Student: The target is a nuclear transport factor 2 family protein from Gammaproteobacteria, possibly just one domain of it.

Its sequence: MSAEMTRQIGERDAALFTSIFDNCNAENVGAMVTDDFEFYHDKWGLTGNTKQQFVDSIAGMCKRIQDGTDFRARRELIQGSMKVYPLNNYGAVETGSHRFYALTPGQPDRLTETAQFTHIWKNEQGVWKLARVISFDHQLAK

The starting 66-residue minibinder: DDDDIFSFFQQFFLFYLDNYLAKNGPDDPQAIRLLSSLRDENGKVVTPEEYLKLTLKQRRAIIRKQ

A model of the two together, with the target as the first chain:
Amino acid sequence: MSAEMTRQIGERDAALFTSIFDNCNAENVGAMVTDDFEFYHDKWGLTGNTKQQFVDSIAGMCKRIQDGTDFRARRELIQGSMKVYPLNNYGAVETGSHRFYALTPGQPDRLTETAQFTHIWKNEQGVWKLARVISFDHQLAK
Amino acid sequence: DDDDIFSFFQQFFLFYLDNYLAKNGPDDPQAIRLLSSLRDENGKVVTPEEYLKLTLKQRRAIIRKQ
């Protein structure tokens, strides 16, 4: 049971970041988060409040990447860092660490940042949706 | 480094802040709170009115210092 939940959350986590970074598909990102989604960042506090605000932020950032204003990025979940715990009658908590890279065509990927995270996933009628992101211990690459 | 790497989270925060200011205006208490953590080149807090006058390059520079 715990192993199956861990597998499911791992798949949703990977699908989410694929939608954000590989596909830049803000509509699909919106389908993967709750209506009352919130995003907390240790440097800036509450910086995402509702699904629509988060979706708009991803779409706008993706447009800047497409227009060449911002770098395309990639996320690496650090192997062995992910842990999943049930939240009875609600969903699950996922904790872990990840690295982020900037991608420049023809150049090696450049590490930009590492962080720890806590994700709260809600199970809505059999579908896992991300409800809260707590992103912390951010370290910018030198 | 003049390449000026800008992380995913810095890009995300920049868009969030710009959109929030555009929708709510510079007098919004939350807009003031969001900017209260930012400092210009002299270490001075950037007001919402000052921030709105900055170019994208200048805004990126301020956020990159975080």

What is the site like?

Tutor: The target offers an aromatic-rich surface, including Phe21, Phe39, Trp44, Phe54 and Phe100, along with charged residues such as Arg64, Asp70, Arg110 and Glu113. The binder engages it mainly through its first helix. All structures and outcomes here are computed, not measured. Each round edits the reference, the best binder so far.

Student: Binder Phe12 rests against target Phe39, Phe54, Ser57 and Ile58. Would F12L give a stronger or weaker predicted binder?

Tutor: Neither; it is comparable, so the starting design remains the reference. Leucine loses target Ile58 but keeps the other partners, apparently enough hydrophobic contact to substitute.

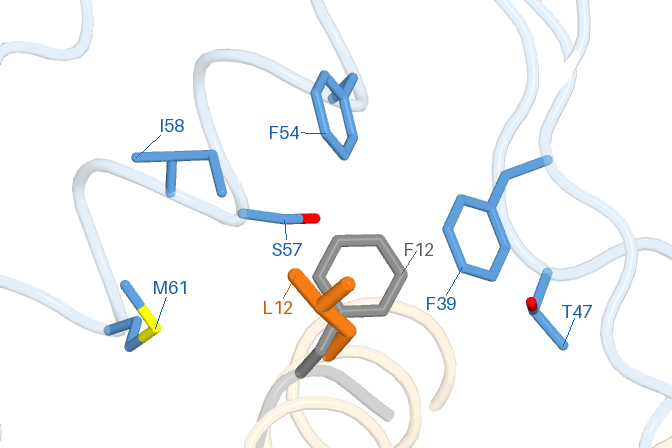
F12L near target Phe39, Phe54 and Ser57, with the old side chain gray, the new one orange and target residues blue. Throughout, dashed lines are the polar contacts of just the one model drawn; the text counts only contacts that most of the models share.

Student: Next come F8M, F13I and Q66Y. Phe8 meets target Ile20, Phe21, Met61 and Phe100; Phe13 meets Trp44 and Thr47; Gln66 meets Lys43 and Trp44. Does predicted binding go down?

Tutor: Yes, it goes down. Ile13 and Tyr66 keep those partners, while Met8 loses target Ile20 and Met61. Poorer filling there may contribute, though no edit is isolated.

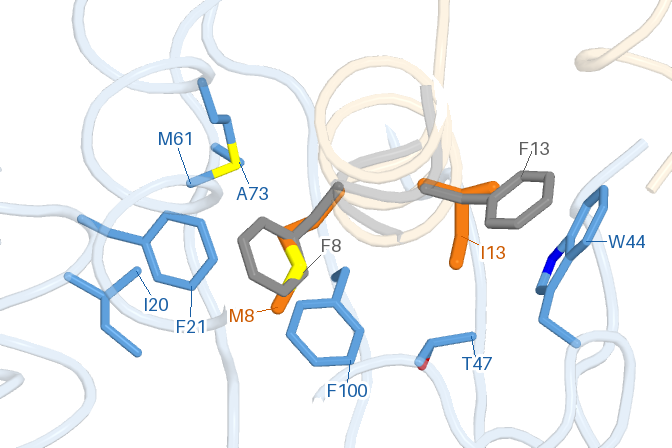
F8M and F13I near target Phe21, Trp44, Thr47 and Phe100.

Student: What happens with F12Y, F15P and L56D? Phe12 is in its aromatic pocket, Phe15 lies on target Asp56, Ser57 and Gly60, and Leu56, in the fourth helix, grazes target Arg64 and Thr69.

Tutor: Predicted binding rises greatly, making this the reference. Tyr12 keeps its packing and adds a hydrogen bond to target Thr47's backbone. Pro15 rests on target Gly60 alone, and binder Asp56 replaces binder Asp18 in a salt bridge with target Arg64. A hydroxyl anchoring the ring plausibly helps, but the three edits share the credit.

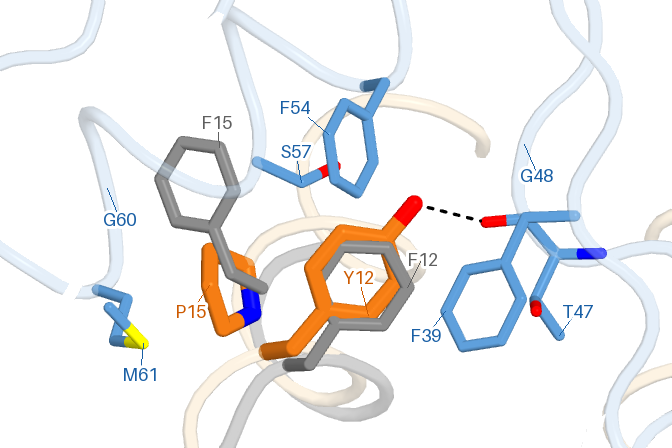
F12Y and F15P near target Phe39, Thr47, Phe54 and Gly60.

Student: Ser7 hydrogen-bonds to target Glu113, Phe9 contacts Phe39, His41, Trp44, Phe100 and His138, and Leu34 brushes the Trp44 region. S7G, F9S and L34F: gain, loss or wash?

Tutor: A predicted loss. Gly7 gives up its hydrogen bond, Ser9 trades packing for a bond to target Glu113, and Phe34 reaches Trp44 and Leu46. Binder Tyr12 also loses its hydrogen bond, which may matter, but the cause is unresolved.

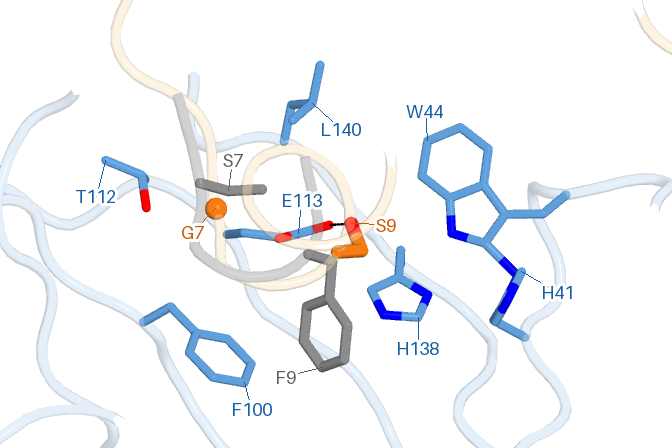
F9S and S7G near target His41, Glu113 and His138.

Student: Phe6, in the binder's opening loop, only skims target Arg64, Asp70 and Thr112. True or false: with F6M, predicted binding falls below the reference.

Tutor: False; it improves, and Met6 is carried forward. Methionine skims the same residues, so its own contacts don't explain this. Elsewhere, binder Pro15 gains target Met61 and binder Arg60 bonds to target Thr69's backbone, suggesting a subtle resettling.

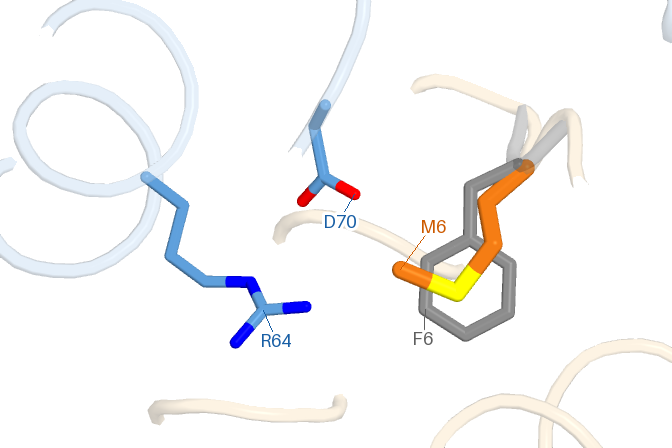
F6M beside target Arg64 and Asp70.

Student: Tyr16 lies on target Thr47 and Gln53, Tyr20 grazes Gln53, and Arg60 bonds to target Thr69 and Asp70. Are Y16W, Y20I and R60Y predicted to strengthen or weaken binding?

Tutor: Weaken it. Trp16 hydrogen-bonds to target Thr47 and Gln53, and Ile20 stays peripheral, but Tyr60 loses both of arginine's bonds. The missing salt bridge to Asp70 may outweigh the gains.

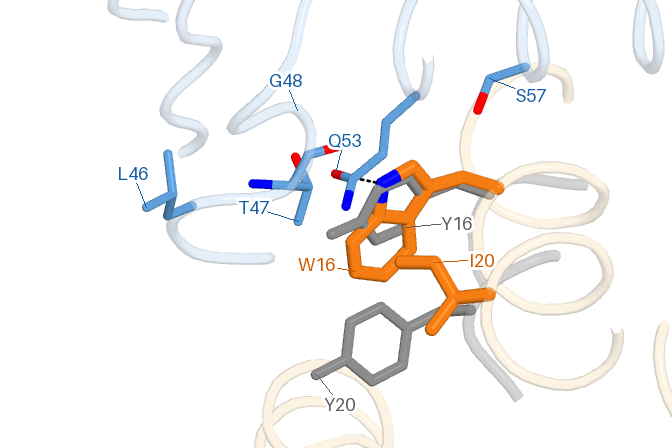
Y16W and Y20I near target Thr47 and Gln53.

Student: Ile5 sits on target Phe71 and Arg110, Gln10 brushes Trp44 and Leu140, and Pro15 covers Gly60 and Met61. Do I5A, Q10H and P15F lower predicted binding?

Tutor: Yes, sharply. His10 settles against target Trp44 and Leu140, but Ala5 loses Phe71, and Phe15 exchanges Met61 for Ser57. Alanine is probably too short for its patch, and phenylalanine may fit less neatly than proline.

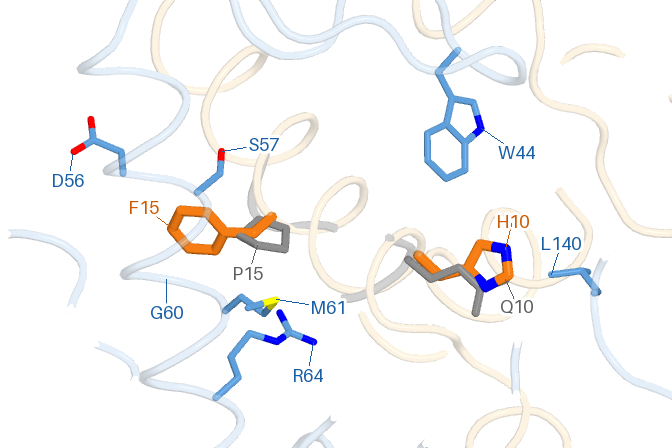
P15F and Q10H near target Trp44, Ser57, Gly60 and Leu140.

Student: Binder Asp2 leans on target Arg110. What happens in the D2Y variant?

Tutor: Predicted binding stays put, and so does the reference. Tyrosine only grazes target Thr104 and Arg110, suggesting that this end of the loop contributes little.

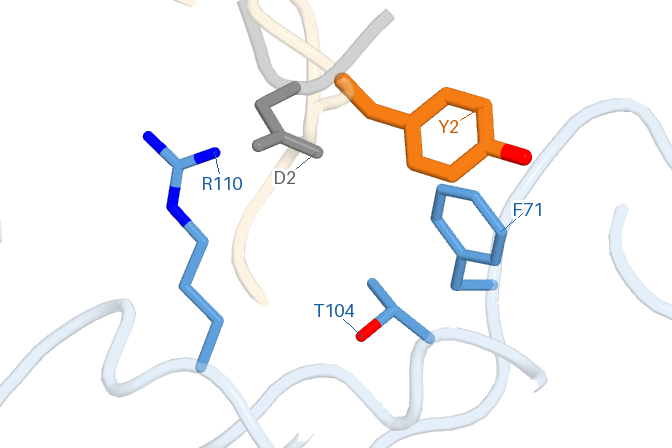
D2Y near target Thr104 and Arg110.

Student: Ile5 touches target Phe71 and Arg110, Asn19 skims target Asp56 and Ser57, and binder Asp56 pairs with target Arg64. I5V, N19H and D56Y: gain, loss or wash?

Tutor: Loss, by prediction. Val5 keeps its partners and His19 meets target Asp56. Tyr56 lies on target Arg64 and Thr69 and hydrogen-bonds to Asp70, but cannot form a salt bridge. That may be the cost, although binder Asp18 resumes pairing with Arg64.

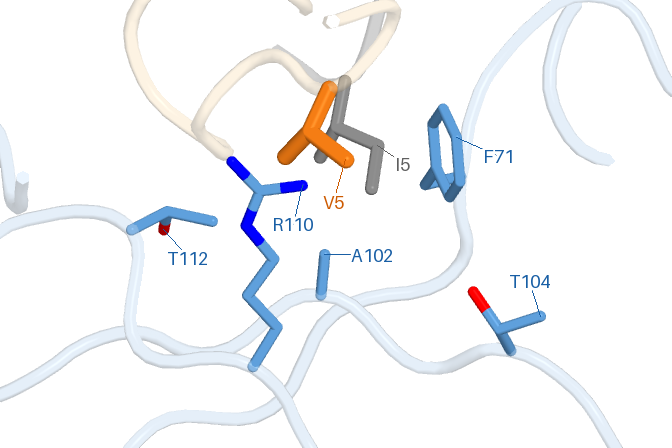
I5V near target Phe71 and Arg110.

Student: Phe8 nestles by target Phe21, Met61 and Phe100, Gln10 skims Trp44 and Leu140, and Phe13 lies on Trp44 and Thr47. True or false: F8M, Q10W and F13Y together are predicted to bind less well.

Tutor: True, far less well. No reliable bound arrangement emerges, so new contacts can't be read. Thinning one hydrophobic anchor while enlarging nearby side chains might unseat the helix, but that is conjecture.

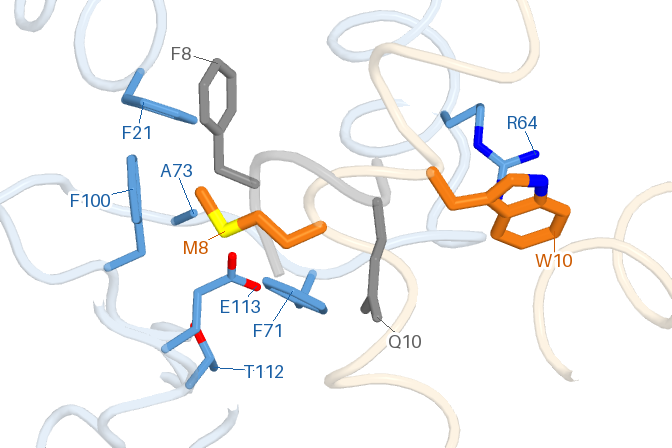
F8M and Q10W with target Phe21, Phe71 and Phe100.

Student: Phe13 contacts target Trp44 and Thr47, Leu14 contacts Arg64, and Leu34 hardly reaches Trp44. Would F13L, L14M and L34A be stronger or weaker?

Tutor: Weaker, in the model. Met14 keeps target Arg64, Ala34 has no lasting contact, and Leu13 loses Thr47. Phenylalanine's broad ring probably spans this surface better.

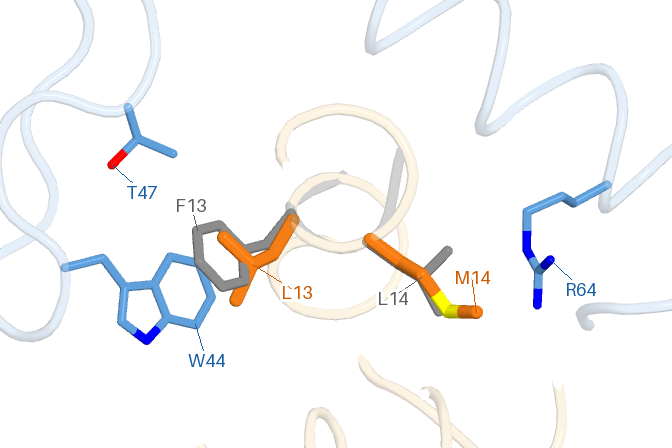
F13L and L14M near target Trp44, Thr47 and Arg64.

Student: Now I5V, Q11Y and P15K. Gln11 touches target Met61 and Asp70 and bonds to Phe71's backbone; Ile5 sits on Phe71 and Arg110, Pro15 on Gly60 and Met61. Does predicted binding drop?

Tutor: Yes, steeply. Val5 keeps its contacts, but Tyr11 loses the backbone bond. Lys15 stretches to target Ser57 and Arg64, bringing positive charges together, and binder Leu14 loses Arg64. Either the missing bond or the repulsion could contribute.

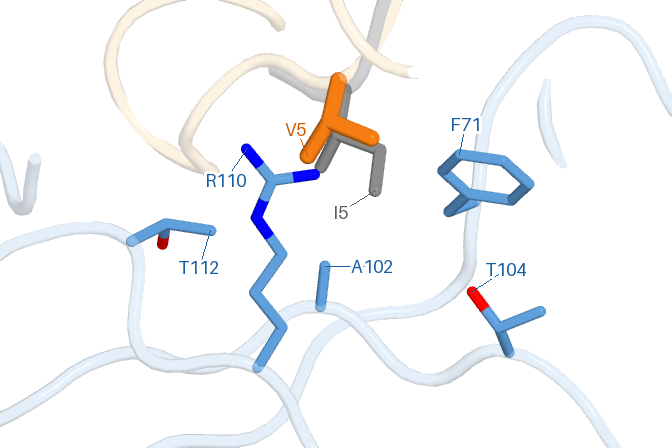
I5V beside target Phe71, Ala102 and Arg110.

Student: What about I5E, Y12F and F13L? Ile5 meets target Phe71 and Arg110, Tyr12 bonds to Thr47 from its pocket, and Phe13 spans Trp44 and Thr47.

Tutor: Binding is expected to fall a long way. Glu5 gains a salt bridge to target Arg110, yet Phe12 and Leu13 both lose Thr47. Releasing that strand, hydrogen bond included, is a plausible cause.

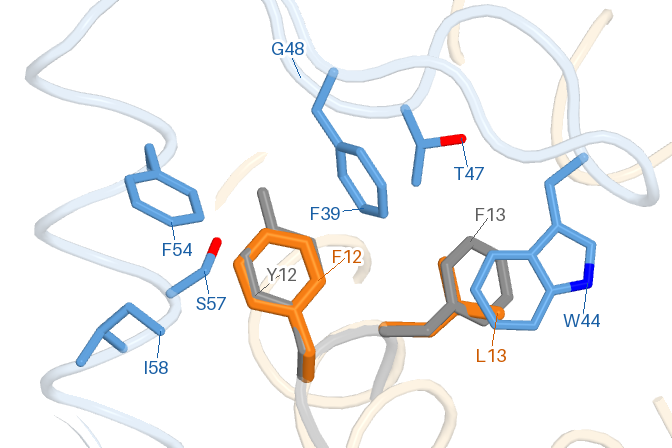
Y12F and F13L near target Phe39, Trp44 and Thr47.

Student: Leu14 rests on target Arg64, Ser37 skims Lys43 and Trp44, and binder Lys65 has no stable partner. L14E, S37Y and K65W: gain, loss or wash?

Tutor: A large predicted loss, with no trustworthy complex to inspect. Glutamate beside arginine sounds attractive, but leucine's nonpolar contact may matter more, or the new bulky rings may disturb the binder.

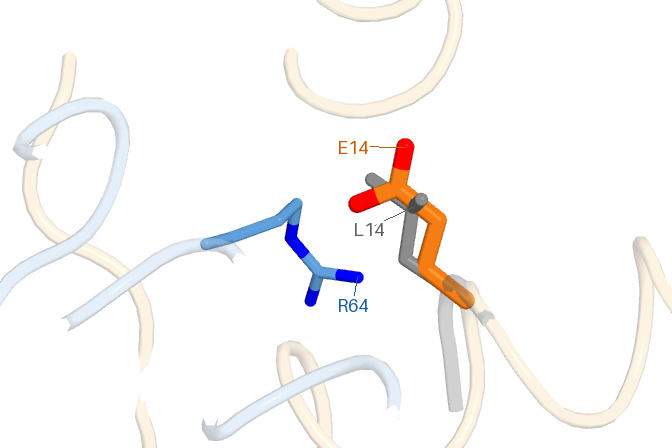
L14E with target Arg64.

Student: Met6 and Tyr20 barely reach the target, while binder Arg60 bonds to target Thr69 and Asp70. True or false: M6G, Y20F and R60Q leave predicted binding below the reference.

Tutor: True. Gly6 and Phe20 remain marginal, and Gln60 loses both bonds. As with tyrosine there, losing the salt bridge may hurt, though glycine could also loosen the loop.

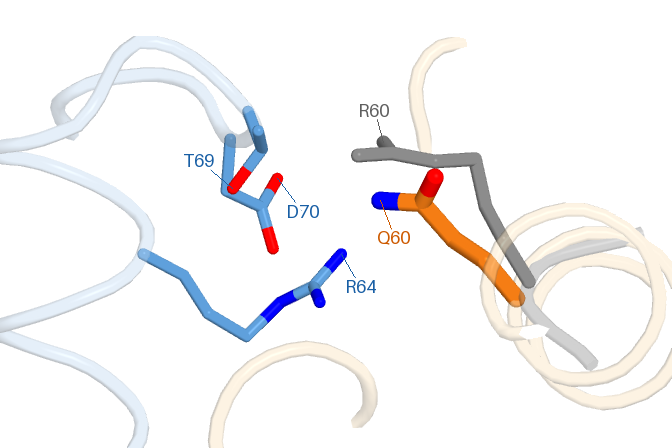
R60Q near target Arg64, Thr69 and Asp70.

Student: Ile5 lies on target Phe71 and Arg110, Phe9 among aromatics including His41 and His138, and Tyr16 on Thr47 and Gln53. Would I5P, F9S and Y16F be stronger or weaker?

Tutor: Stronger, by prediction, and this becomes the reference. Pro5 adds target Ala102 and Thr112, perhaps stiffening the loop, while Phe16 keeps its partners. Ser9 hydrogen-bonds to target His41, Glu113 and His138. F9S also appeared in a weaker design, without those histidine bonds and with Ser7 removed, so its value probably depends on context.

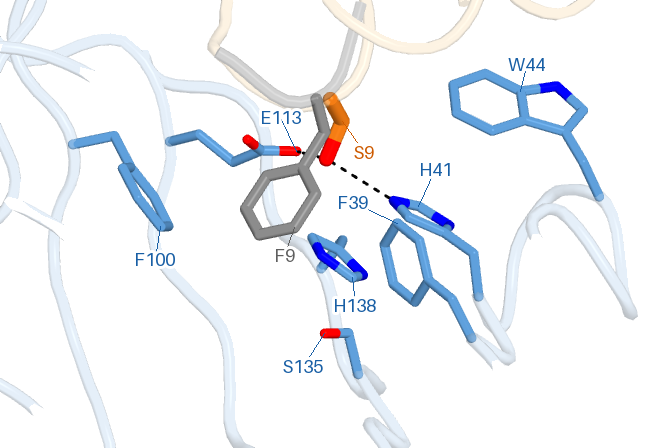
F9S near target His41, Glu113 and His138.

Student: Tyr12 contacts target Phe39, Phe54, Ser57 and Ile58 and bonds to Thr47. Does Y12N reduce predicted binding?

Tutor: Yes, greatly. Asparagine offers only a hydrogen bond to target Ser57. This lone edit shows how much the position matters: a small polar group presumably leaves the hydrophobic pocket unfilled.

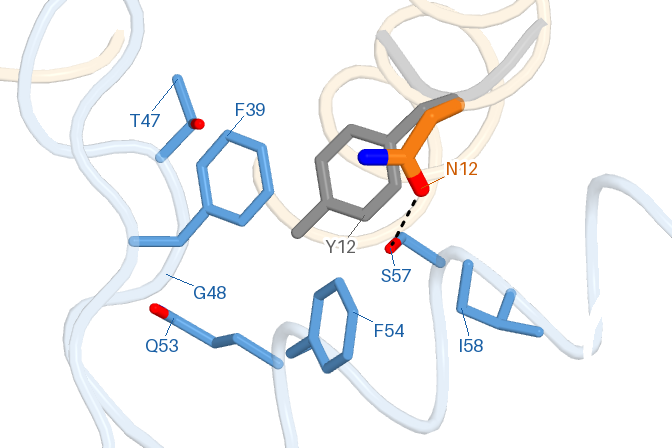
Y12N near target Phe39, Thr47, Phe54 and Ser57.

Student: Asp4 pairs with target Arg110, Ser7 touches Thr112 and bonds to Glu113, and Tyr12 fills its pocket. What happens with D4E, S7R and Y12H?

Tutor: Predicted binding drops heavily. Arg7 forms a salt bridge with target Glu113, but Glu4 loses Arg110 and binder Ser9 loses its histidine bonds. His12 bonds to target Ser57 while missing Thr47 and Ile58, so it is probably too short and polar to replace tyrosine.

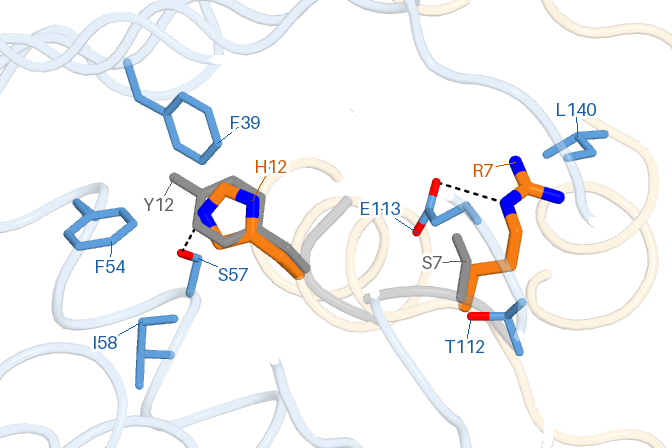
Y12H and S7R near target Phe39, Ser57 and Glu113.

Student: Which design is best overall?

Tutor: The one carrying I5P, F6M, F9S, F12Y, F15P, Y16F and L56D. Its modelled interface is confident, and it is predicted to bind far better than the start.

Its sequence: DDDDPMSFSQQYFLPFLDNYLAKNGPDDPQAIRLLSSLRDENGKVVTPEEYLKLTDKQRRAIIRKQ

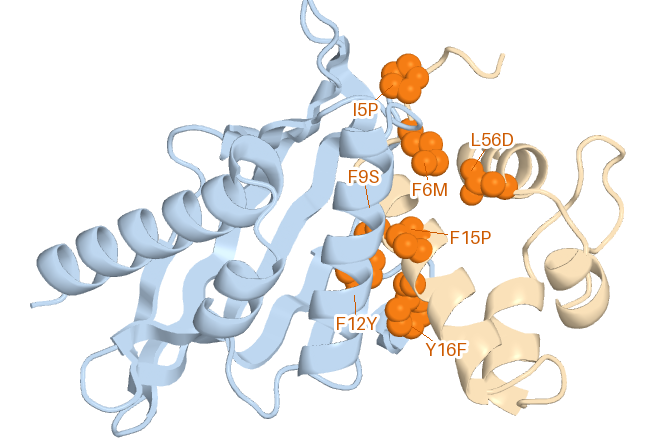
The final complex, with the target pale blue, the binder pale orange and side chains that differ from the start as orange spheres.

Student: What does this target want from a binder?

Tutor: The predictions favor a hydrophobic helix face with well-placed hydrogen bonds. Binder Tyr12 is central, filling the pocket at target Phe39 and Phe54 while bonding to Thr47. Around it they favor Phe8 against target Phe21 and Phe100, Phe13 across Trp44 and Thr47, Leu14 on Arg64, compact Pro15 over Gly60 and an aromatic ring at position 16.

In the opening loop, they favor Pro5 on target Phe71, and methionine at position 6. The preferred polar pairings, binder first, are Asp4 with Arg110, Ser7 with Glu113, Ser9 with His41, Glu113 and His138, Gln11 with Phe71's backbone, Asp56 with Arg64, and Arg60 with Asp70.

They disfavor small polar residues at position 12 and, less certainly because those edits came in groups, non-aromatic residues at 8 and 13, large ones at 15, and uncharged ones at 56 and 60.